# Editing a minibinder for an HPr domain-containing protein

Our target was an HPr domain-containing protein from Candidatus Pacearchaeota.

Target sequence: MLMTILSDRIEVDSRDFYEEDILIRDFLGIHQRPSRAIAILAGKYEGDVRISYGSCEADAKSEMEVMLLSVIGGETVRLKVSKKYENYFSVANNIISLMSSELMTPISTILVSTN

Starting binder, a 75-residue miniprotein: SLSPEEARAAEERGERRIIQLGRSADFLIELLPGLDPAEVRRRLEELGERYFYEPDPSRLAEALRATVAELIAAQ

The two are predicted to dock like this:
Amino acid sequence: MLMTILSDRIEVDSRDFYEEDILIRDFLGIHQRPSRAIAILAGKYEGDVRISYGSCEADAKSEMEVMLLSVIGGETVRLKVSKKYENYFSVANNIISLMSSELMTPISTILVSTN
Amino acid sequence: SLSPEEARAAEERGERRIIQLGRSADFLIELLPGLDPAEVRRRLEELGERYFYEPDPSRLAEALRATVAELIAAQ
């Protein structure tokens, strides 16, 4: 409770991330189409969104940085969403839902997300 | 020193990395039209061979980022 109040106004904000480990179930991994979909979802959030893989980290809003992580299927990545804005949890869940899918860019998912 | 299961897993990772790097080459050629497509493919194929058995995934990711920076600088 006290930490929540302090984090709203002061320093904890810049280092306070919602973090989730995500198993990449898509056999093809995080290739170009998923990288673009991730970047679109992350781009809707004003705060920082990061994806780490081993010791490397990408700005999730950058399709190129995400693609260059070279994540293959069966690997685990860590999503980090800054808690700076109140909608962080909703954004995080949308990205987790996409990244956890056995088919990250199905046609129906693309139509719903982009329309 | 690798068990048969570990050896098989390493082979599968290397094979999937080669496939992913081929797609990364296609992506880079499309995204960055100033790059020489043959050189992009050659460099990324070399990475797939070099890191085929590498257990730490960040090694390939770091090398790929460095390779892309070099390709851009060479334009």
């Amino acid at each position: 409770m006290l930490m929540t109040i302090l984090s709203d106004r002061i320093e904890v904000d810049s280092r306070d991330f919602y973090e989730e480990d995500i198993l990449i179930r898509d056999f093809l991994g995080i290739h170009q189409r998923p990288s673009r979909a991730i970047a679109i979802l992350a781009g809707k959030y004003e705060g920082d969104v990061r994806i780490s893989y081993g010791s490397c980290e990408a700005d999730a809003k950058s399709e190129m940085e995400v693609m260059l992580l070279s994540v293959i299927g069966g690997e685990t990545v860590r999503l980090k969403v800054s808690k700076k804005y109140e909608n962080y949890f909703s954004v995080a869940n949308n990205i987790i839902s996409l990244m956890s899918s056995e088919l990250m860019t199905p046609i129906s998912t693309i139509l719903v997300s982009t329309n | 020193s690798l068990s048969p299961e570990e050896a098989r897993a390493a082979e599968e990772r290397g094979e999937r990395r080669i496939i992913q790097l081929g797609r990364s080459a296609d992506f880079l050629i499309e995204l960055l039209p100033g790059l020489d497509p043959a050189e992009v493919r050659r460099r990324l194929e070399e990475l797939g061979e070099r890191y085929f058995y590498e257990p730490d995934p960040s090694r390939l990711a770091e090398a790929l980022r460095a390779t892309v920076a070099e390709l851009i600088a060479a334009q």

Every structure and binding outcome you will meet here was computed, and none was measured.

## 1. Arg23 to Glu and Leu64 to Arg

We began with two edits to the binder, Arg23 to Glu and Leu64 to Arg. Against the baseline, meaning the best design so far, this pair likely lost on binding by a wide margin.

Arg23, in the binder's first helix, had rested against target Leu28, and Leu64, in its third helix, against target Leu68. After the edits, no reliable placement on the target emerged. Reversing one charge and putting another into a hydrophobic contact could each have been costly, and we could not separate the two. The starting binder remained the baseline.

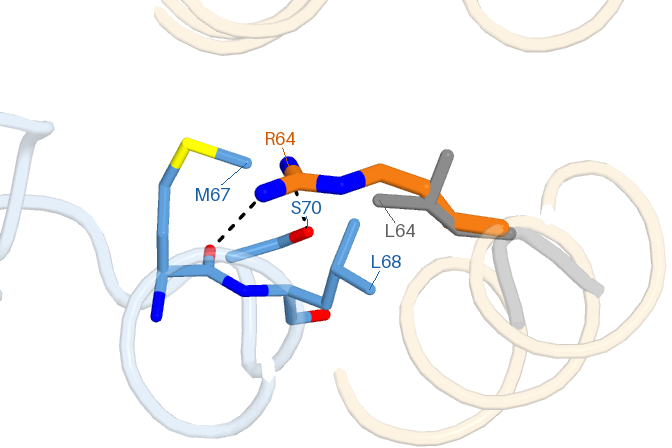
Binder Leu64 to Arg beside target Met67, Leu68 and Ser70, with the old side chain in gray, the new one in orange and target residues in blue. In every panel, a dashed line is a polar contact in that particular model; the text counts only contacts that most of the models share.

## 2. Arg23 to Phe

Basically, changing binder Arg23 to Phe pushed predicted binding sharply downward.

Where arginine had lain against target Leu28, the phenylalanine only grazed Leu28 and Met67. You might expect an aromatic ring to enjoy such hydrophobic neighbors, but a rigid ring perhaps could not settle against them as a flexible chain could. We kept Arg23.

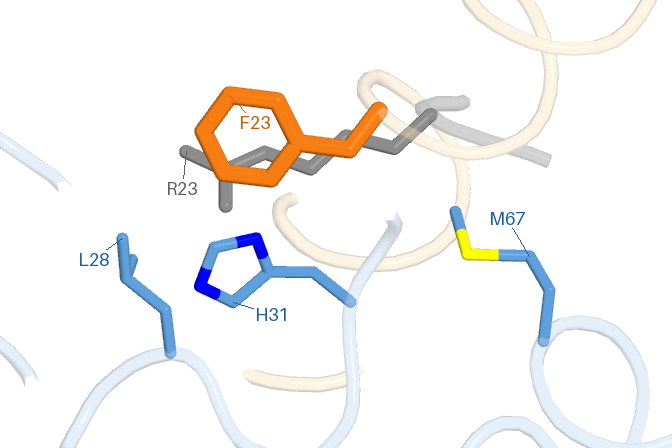
Binder Arg23 to Phe, with target Leu28, His31 and Met67.

## 3. Arg23 to Leu and Phe27 to Tyr

This design combined Arg23 to Leu with Phe27 to Tyr, both in the binder's first helix. The computed verdict was neutral for binding.

Leu23 leaned on target His31 instead of Leu28. Tyr27 kept the phenylalanine's contacts with target Gln32, Glu63 and Met67, but lost Met64. Nearby, binder Ser24 picked up target Met67, while binder Gln20 left target His31 and moved a backbone hydrogen bond from target Ile30 to Leu28. The tie could have hidden either two harmless edits or a gain canceled by a loss. We carried neither forward.

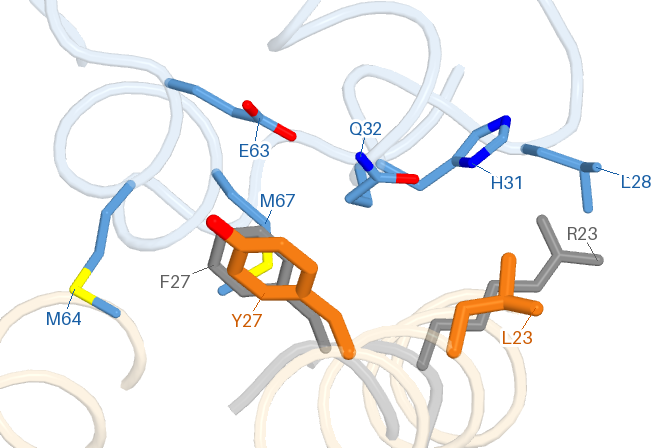
Binder Arg23 to Leu and Phe27 to Tyr, with target Leu28, His31, Gln32, Glu63, Met64 and Met67.

## 4. Gln20 to Glu

Against the baseline, binder Gln20 to Glu likely lost on binding.

From the first helix, Gln20 had hydrogen-bonded to the backbone of target Ile30 and Val71 and touched His31 and Ser70. With glutamate, the binder adopted a different pose, in which Glu20 formed a salt bridge with target Arg25 but also sat near the like charge of Glu102. Glutamate cannot donate hydrogen bonds as glutamine does, and its charge is costly to bury, so it may have fitted poorly between the original loops. Gln20 stayed.

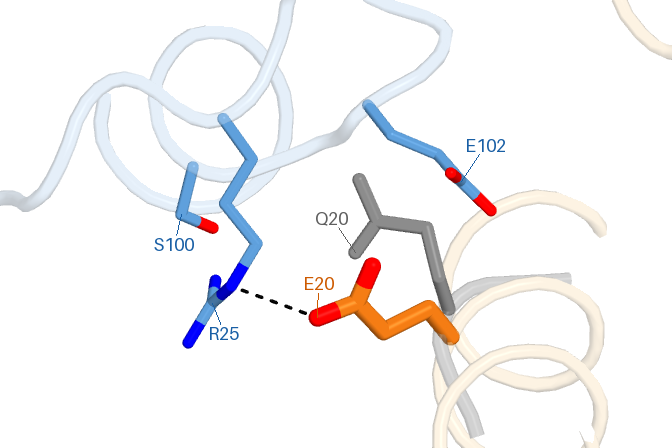
Binder Gln20 to Glu, with the old binder laid onto the new pose and target Arg25, Ser100 and Glu102 drawn.

## 5. Leu21 to Val

Changing binder Leu21 to Val drove predicted binding steeply downward.

This first-helix leucine had only brushed target Ser70, yet the valine design had no trustworthy pose. So faint a contact did not explain the result. Valine is shorter and less comfortable in a helix, so the trouble might have lain within the binder itself. We retained leucine.

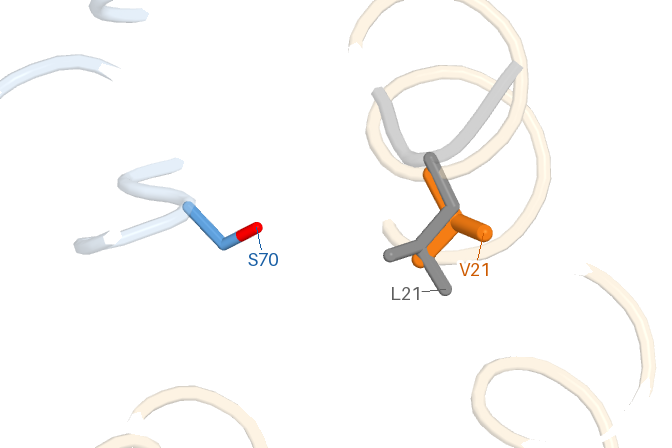
Binder Leu21 to Val, laid onto the earlier design's pose beside target Ser70.

## 6. Gln20 to Phe

Here the edit was binder Gln20 to Phe, and the prediction was strongly destabilizing for binding.

Recall that glutamine had reached the backbone of target Ile30 and Val71, alongside His31 and Ser70. With phenylalanine, the complex could not be modeled with confidence. A plausible reading was that the bulky ring crowded these loops and covered polar backbone groups without offering them a partner. The baseline was unchanged.

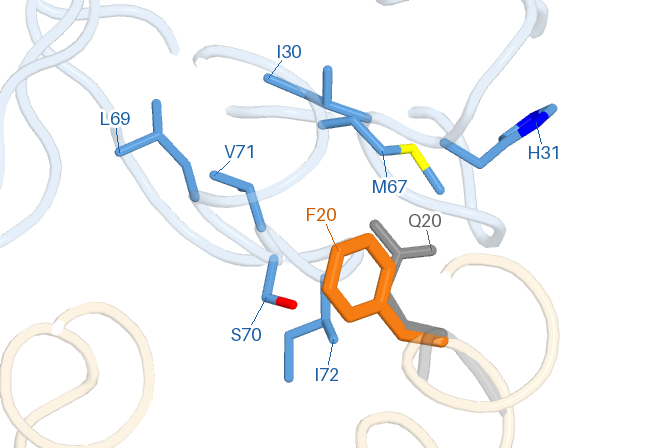
Binder Gln20 to Phe, laid onto the earlier design's pose near target Ile30, His31, Ser70, Val71 and Ile72.

## 7. Ser58 to His

Set against the baseline, binder Ser58 to His likely lost heavily on binding.

Ser58, in the third helix, had nestled against target Gly54, Ser55 and Cys56 and hydrogen-bonded to Ser55. The histidine design found no convincing position on the target. Histidine can form hydrogen bonds too, but its ring probably needed more room than this close approach allowed. We kept the serine.

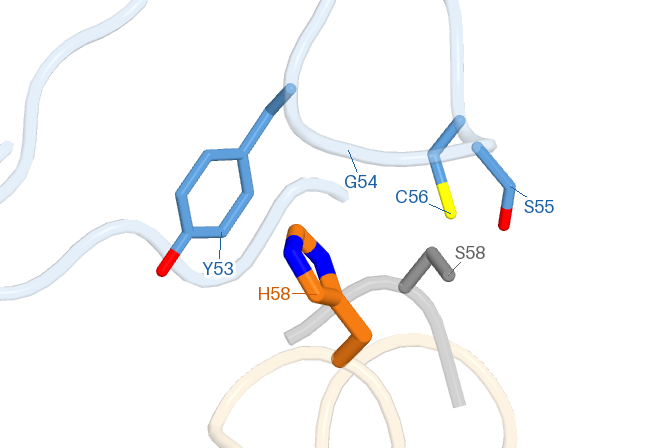
Binder Ser58 to His, with target Tyr53, Gly54, Ser55 and Cys56.

## 8. Phe27 to Tyr

Basically, binder Phe27 to Tyr on its own pushed predicted binding upward.

The ring kept its contacts with target Gln32, Glu63, Met64 and Met67, and the tyrosine added a hydrogen bond to the backbone of Met64. Elsewhere, binder Gln20 lost its bond to target Val71. A ring tipped with a hydroxyl seemed to suit this partly greasy, partly polar patch.

Now think back to design 3, where the same tyrosine, paired with Leu23, missed Met64 and only tied. Its benefit apparently depended on its neighbors. The Tyr27 design became the baseline.

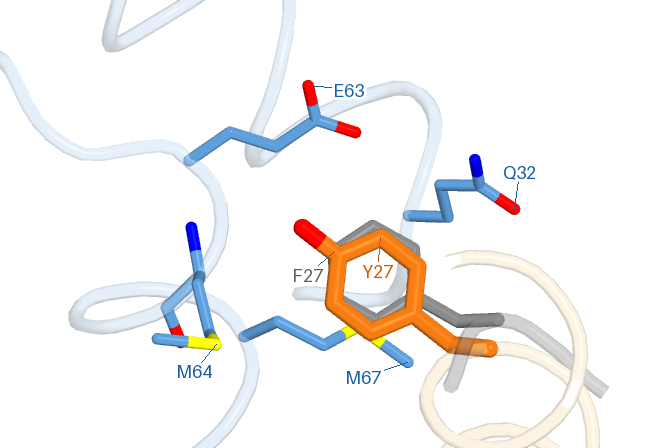
Binder Phe27 to Tyr, with target Gln32, Glu63, Met64 and Met67.

## 9. Arg16 to Leu and Gln20 to Ile

This design paired Arg16 to Leu with Gln20 to Ile in the binder's first helix. The computed verdict was severely destabilizing for binding.

Arg16 had lain against target Ile72 and hydrogen-bonded to the backbone of Gly73. Gln20 had bonded to the backbone of target Ile30 and touched His31 and Ser70. No dependable pose remained after the edits. Neither new side chain could form hydrogen bonds, and the branched isoleucine may have crowded the loops, but we could not assign the loss to either edit. Both were dropped.

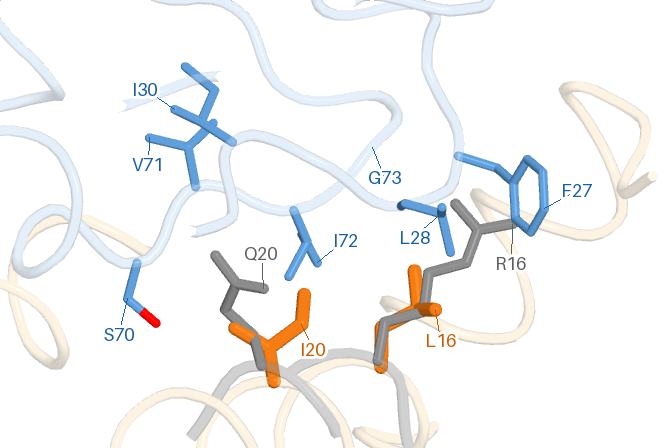
Binder Arg16 to Leu and Gln20 to Ile, laid onto the earlier design's pose near target Phe27, Ile30, Ser70, Ile72 and Gly73.

## 10. Ala61 to Thr

Against the baseline, binder Ala61 to Thr likely won on binding.

This third-helix alanine had sat against target Cys56 and Leu69. Threonine preserved those contacts and added a hydrogen bond to the backbone of Leu69. Binder Gln20 also regained its bond to target Val71, while binder Ser58 gained one to the backbone of target Ser55 and slipped away from Gly54.

Notice the resemblance to Tyr27. Here too, a modest enlargement kept the packing and offered a hydroxyl to the target's backbone, which plausibly explained the gain. Thr61 joined Tyr27 in the baseline.

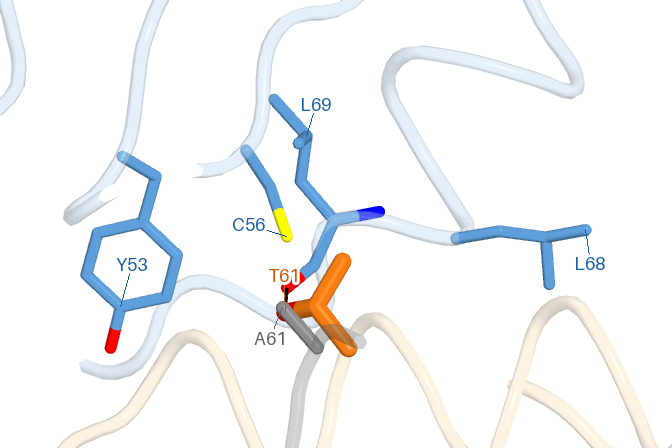
Binder Ala61 to Thr, with target Tyr53, Cys56, Leu68 and Leu69.

## 11. Leu64 to Phe and Arg65 to Lys

Together, Leu64 to Phe and Arg65 to Lys in the binder's third helix pushed predicted binding far downward.

Leu64 had met target Leu68, and Arg65 had hydrogen-bonded to the backbone of target Glu57. The edited binder could not be placed reliably. Both edits look conservative on paper, but phenylalanine is bulkier than leucine, and lysine lacks arginine's reach and flat hydrogen-bonding head. Either could have mattered, and neither was kept.

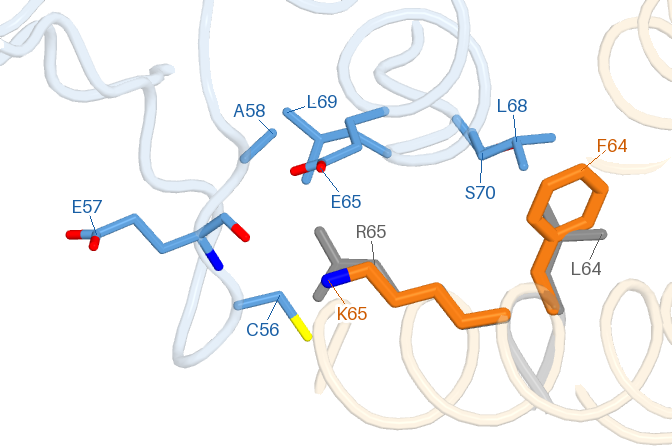
Binder Leu64 to Phe and Arg65 to Lys, laid onto the earlier design's pose near target Cys56, Glu57, Leu68 and Leu69.

## 12. Arg23 to Met

The edit here was binder Arg23 to Met, and it came out neutral for predicted binding.

In this baseline, arginine both touched target Leu28 and hydrogen-bonded to its backbone. Methionine gave that up and rested on target His31. The positive charge therefore seemed dispensable, at least with a flexible replacement, in contrast to the rigid ring of design 2. With no gain, Arg23 stayed in the baseline.

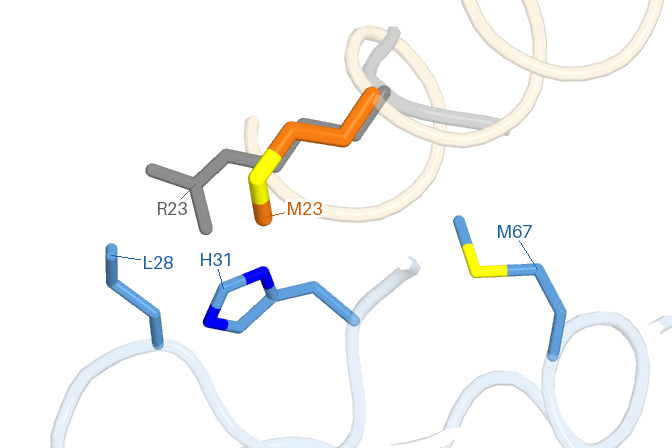
Binder Arg23 to Met, with target Leu28, His31 and Met67.

## 13. Arg23 to Met and Ser24 to Ile

Against the baseline, the binder carrying Arg23 to Met and Ser24 to Ile likely won on binding.

Ser24, in the first helix, had hardly reached target Met67, whereas isoleucine pressed against both Met67 and Ser70. Met23 lacked arginine's hydrogen bond but now touched target Leu28 as well as His31. Binder Gln20 lost its bond to target Ile30.

Because Met23 alone had tied, the comparison pointed to Ile24, probably through covering hydrophobic surface that serine had left open. We never saw Ile24 without Met23, though, so they may have worked together. Both entered the baseline.

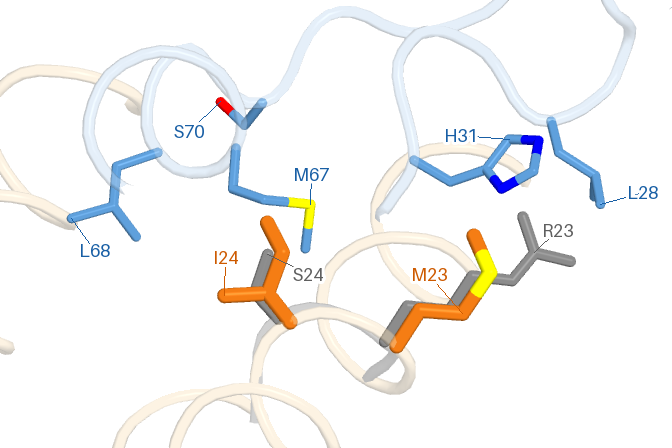
Binder Arg23 to Met and Ser24 to Ile, with target Leu28, His31, Met67, Leu68 and Ser70.

## 14. Gln20 to Gly and Leu32 to Ala

Basically, the binder edits Gln20 to Gly and Leu32 to Ala left predicted binding about where it was.

Gln20 had touched target Ser70 and Ile72 and bonded to the backbone of Val71. Leu32, in a binder loop, had only skimmed target Met64. Neither replacement held a lasting contact with the target.

This should temper our reading of position 20. Glutamine's contacts were apparently dispensable in this baseline, so the earlier losses may have owed more to the charge or bulk introduced than to the bonds removed. We adopted neither edit.

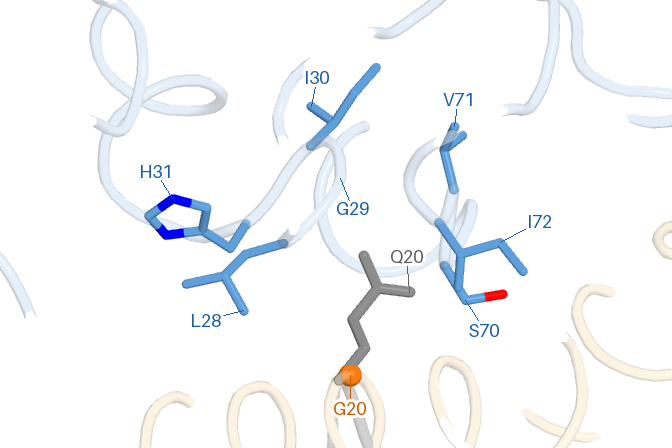
Binder Gln20 to Gly, with target Leu28, Ile30, His31, Ser70, Val71 and Ile72.

## 15. Arg17 to Lys

For binder Arg17 to Lys, the computed verdict was neutral for binding.

Both side chains lay against target Ile72 from the first helix, and binder Gln20 recovered its bond to the backbone of target Ile30 without evident benefit. A long aliphatic stem was probably enough for this contact, whichever positive group capped it. We stayed with Arg17.

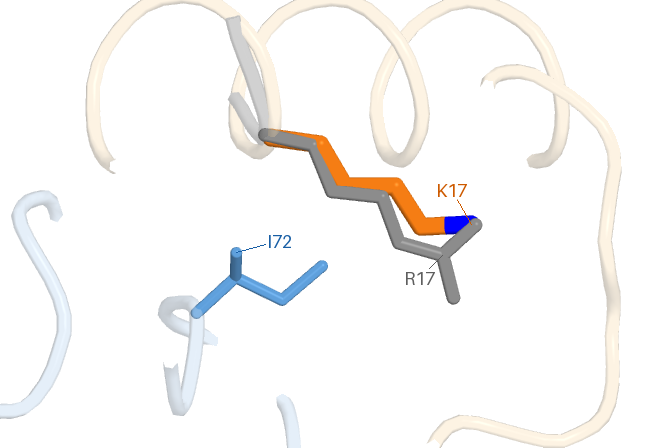
Binder Arg17 to Lys beside target Ile72.

## 16. Pro57 to Val

Against the baseline, binder Pro57 to Val likely tied on binding.

Valine sat against target Tyr53 just as the third-helix proline had, suggesting that either compact nonpolar side chain could serve. Binder Tyr27 regained its hydrogen bond to the backbone of target Met64, a reminder that this bond came and went between models. Pro57 was retained.

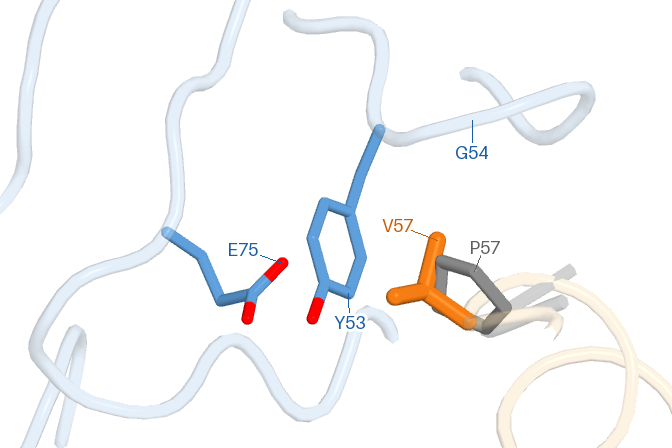
Binder Pro57 to Val, with target Tyr53, Gly54 and Glu75.

## What this target wanted from a binder

The best design was design 13, which carried Arg23 to Met, Ser24 to Ile, Phe27 to Tyr and Ala61 to Thr. Its predicted binding was far better than the starting binder's, and its interface was modeled with confidence.

Final sequence: SLSPEEARAAEERGERRIIQLGMIADYLIELLPGLDPAEVRRRLEELGERYFYEPDPSRLTEALRATVAELIAAQ

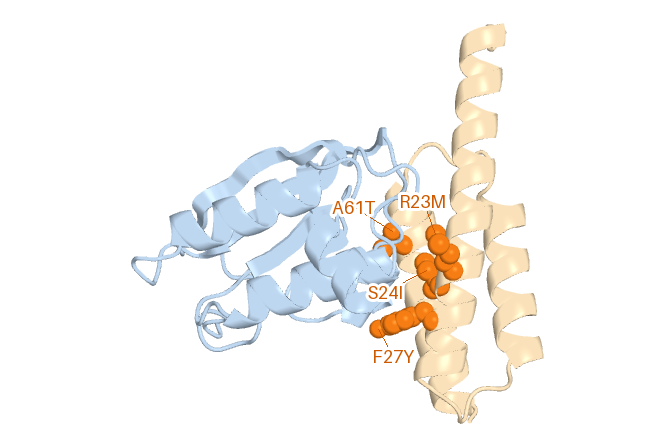
The whole final complex, with the target in pale blue, the binder in pale orange and the side chains that differ from the start as orange spheres.

So what did the predictions favor? On the binder's first helix, they favored tyrosine at 27 against target Gln32, Glu63, Met64 and Met67, although its hydrogen bond was absent from the final model. They favored hydrophobic isoleucine at 24 over target Met67 and Ser70, alongside a flexible methionine at 23 on target Leu28 and His31. The long side chains of binder Arg13, Arg16 and Arg17 covered target Ile72, with lysine acceptable at 17 and Arg16 also bonding to the backbone of target Gly73.

On the third helix, they favored small hydroxyl-bearing side chains: serine at 58, bonding to target Ser55, and threonine at 61, which in the final model bonded to target Ser70 and the backbone of Leu69. Proline or valine served at 57 against target Tyr53. Binder Leu64 and Val68 covered target Leu68, while binder Arg65 held the backbone of target Glu57.

The predictions argued against phenylalanine at binder positions 20 and 23, glutamate at 20, valine at 21 and histidine at 58. They also urged caution at 16, 64 and 65, although those were changed only in paired edits. Overall, they favored keeping the existing packing, covering the hydrophobic surface around target Met67 and offering hydroxyls to nearby backbone, without forcing bulk or negative charge against the target's loops.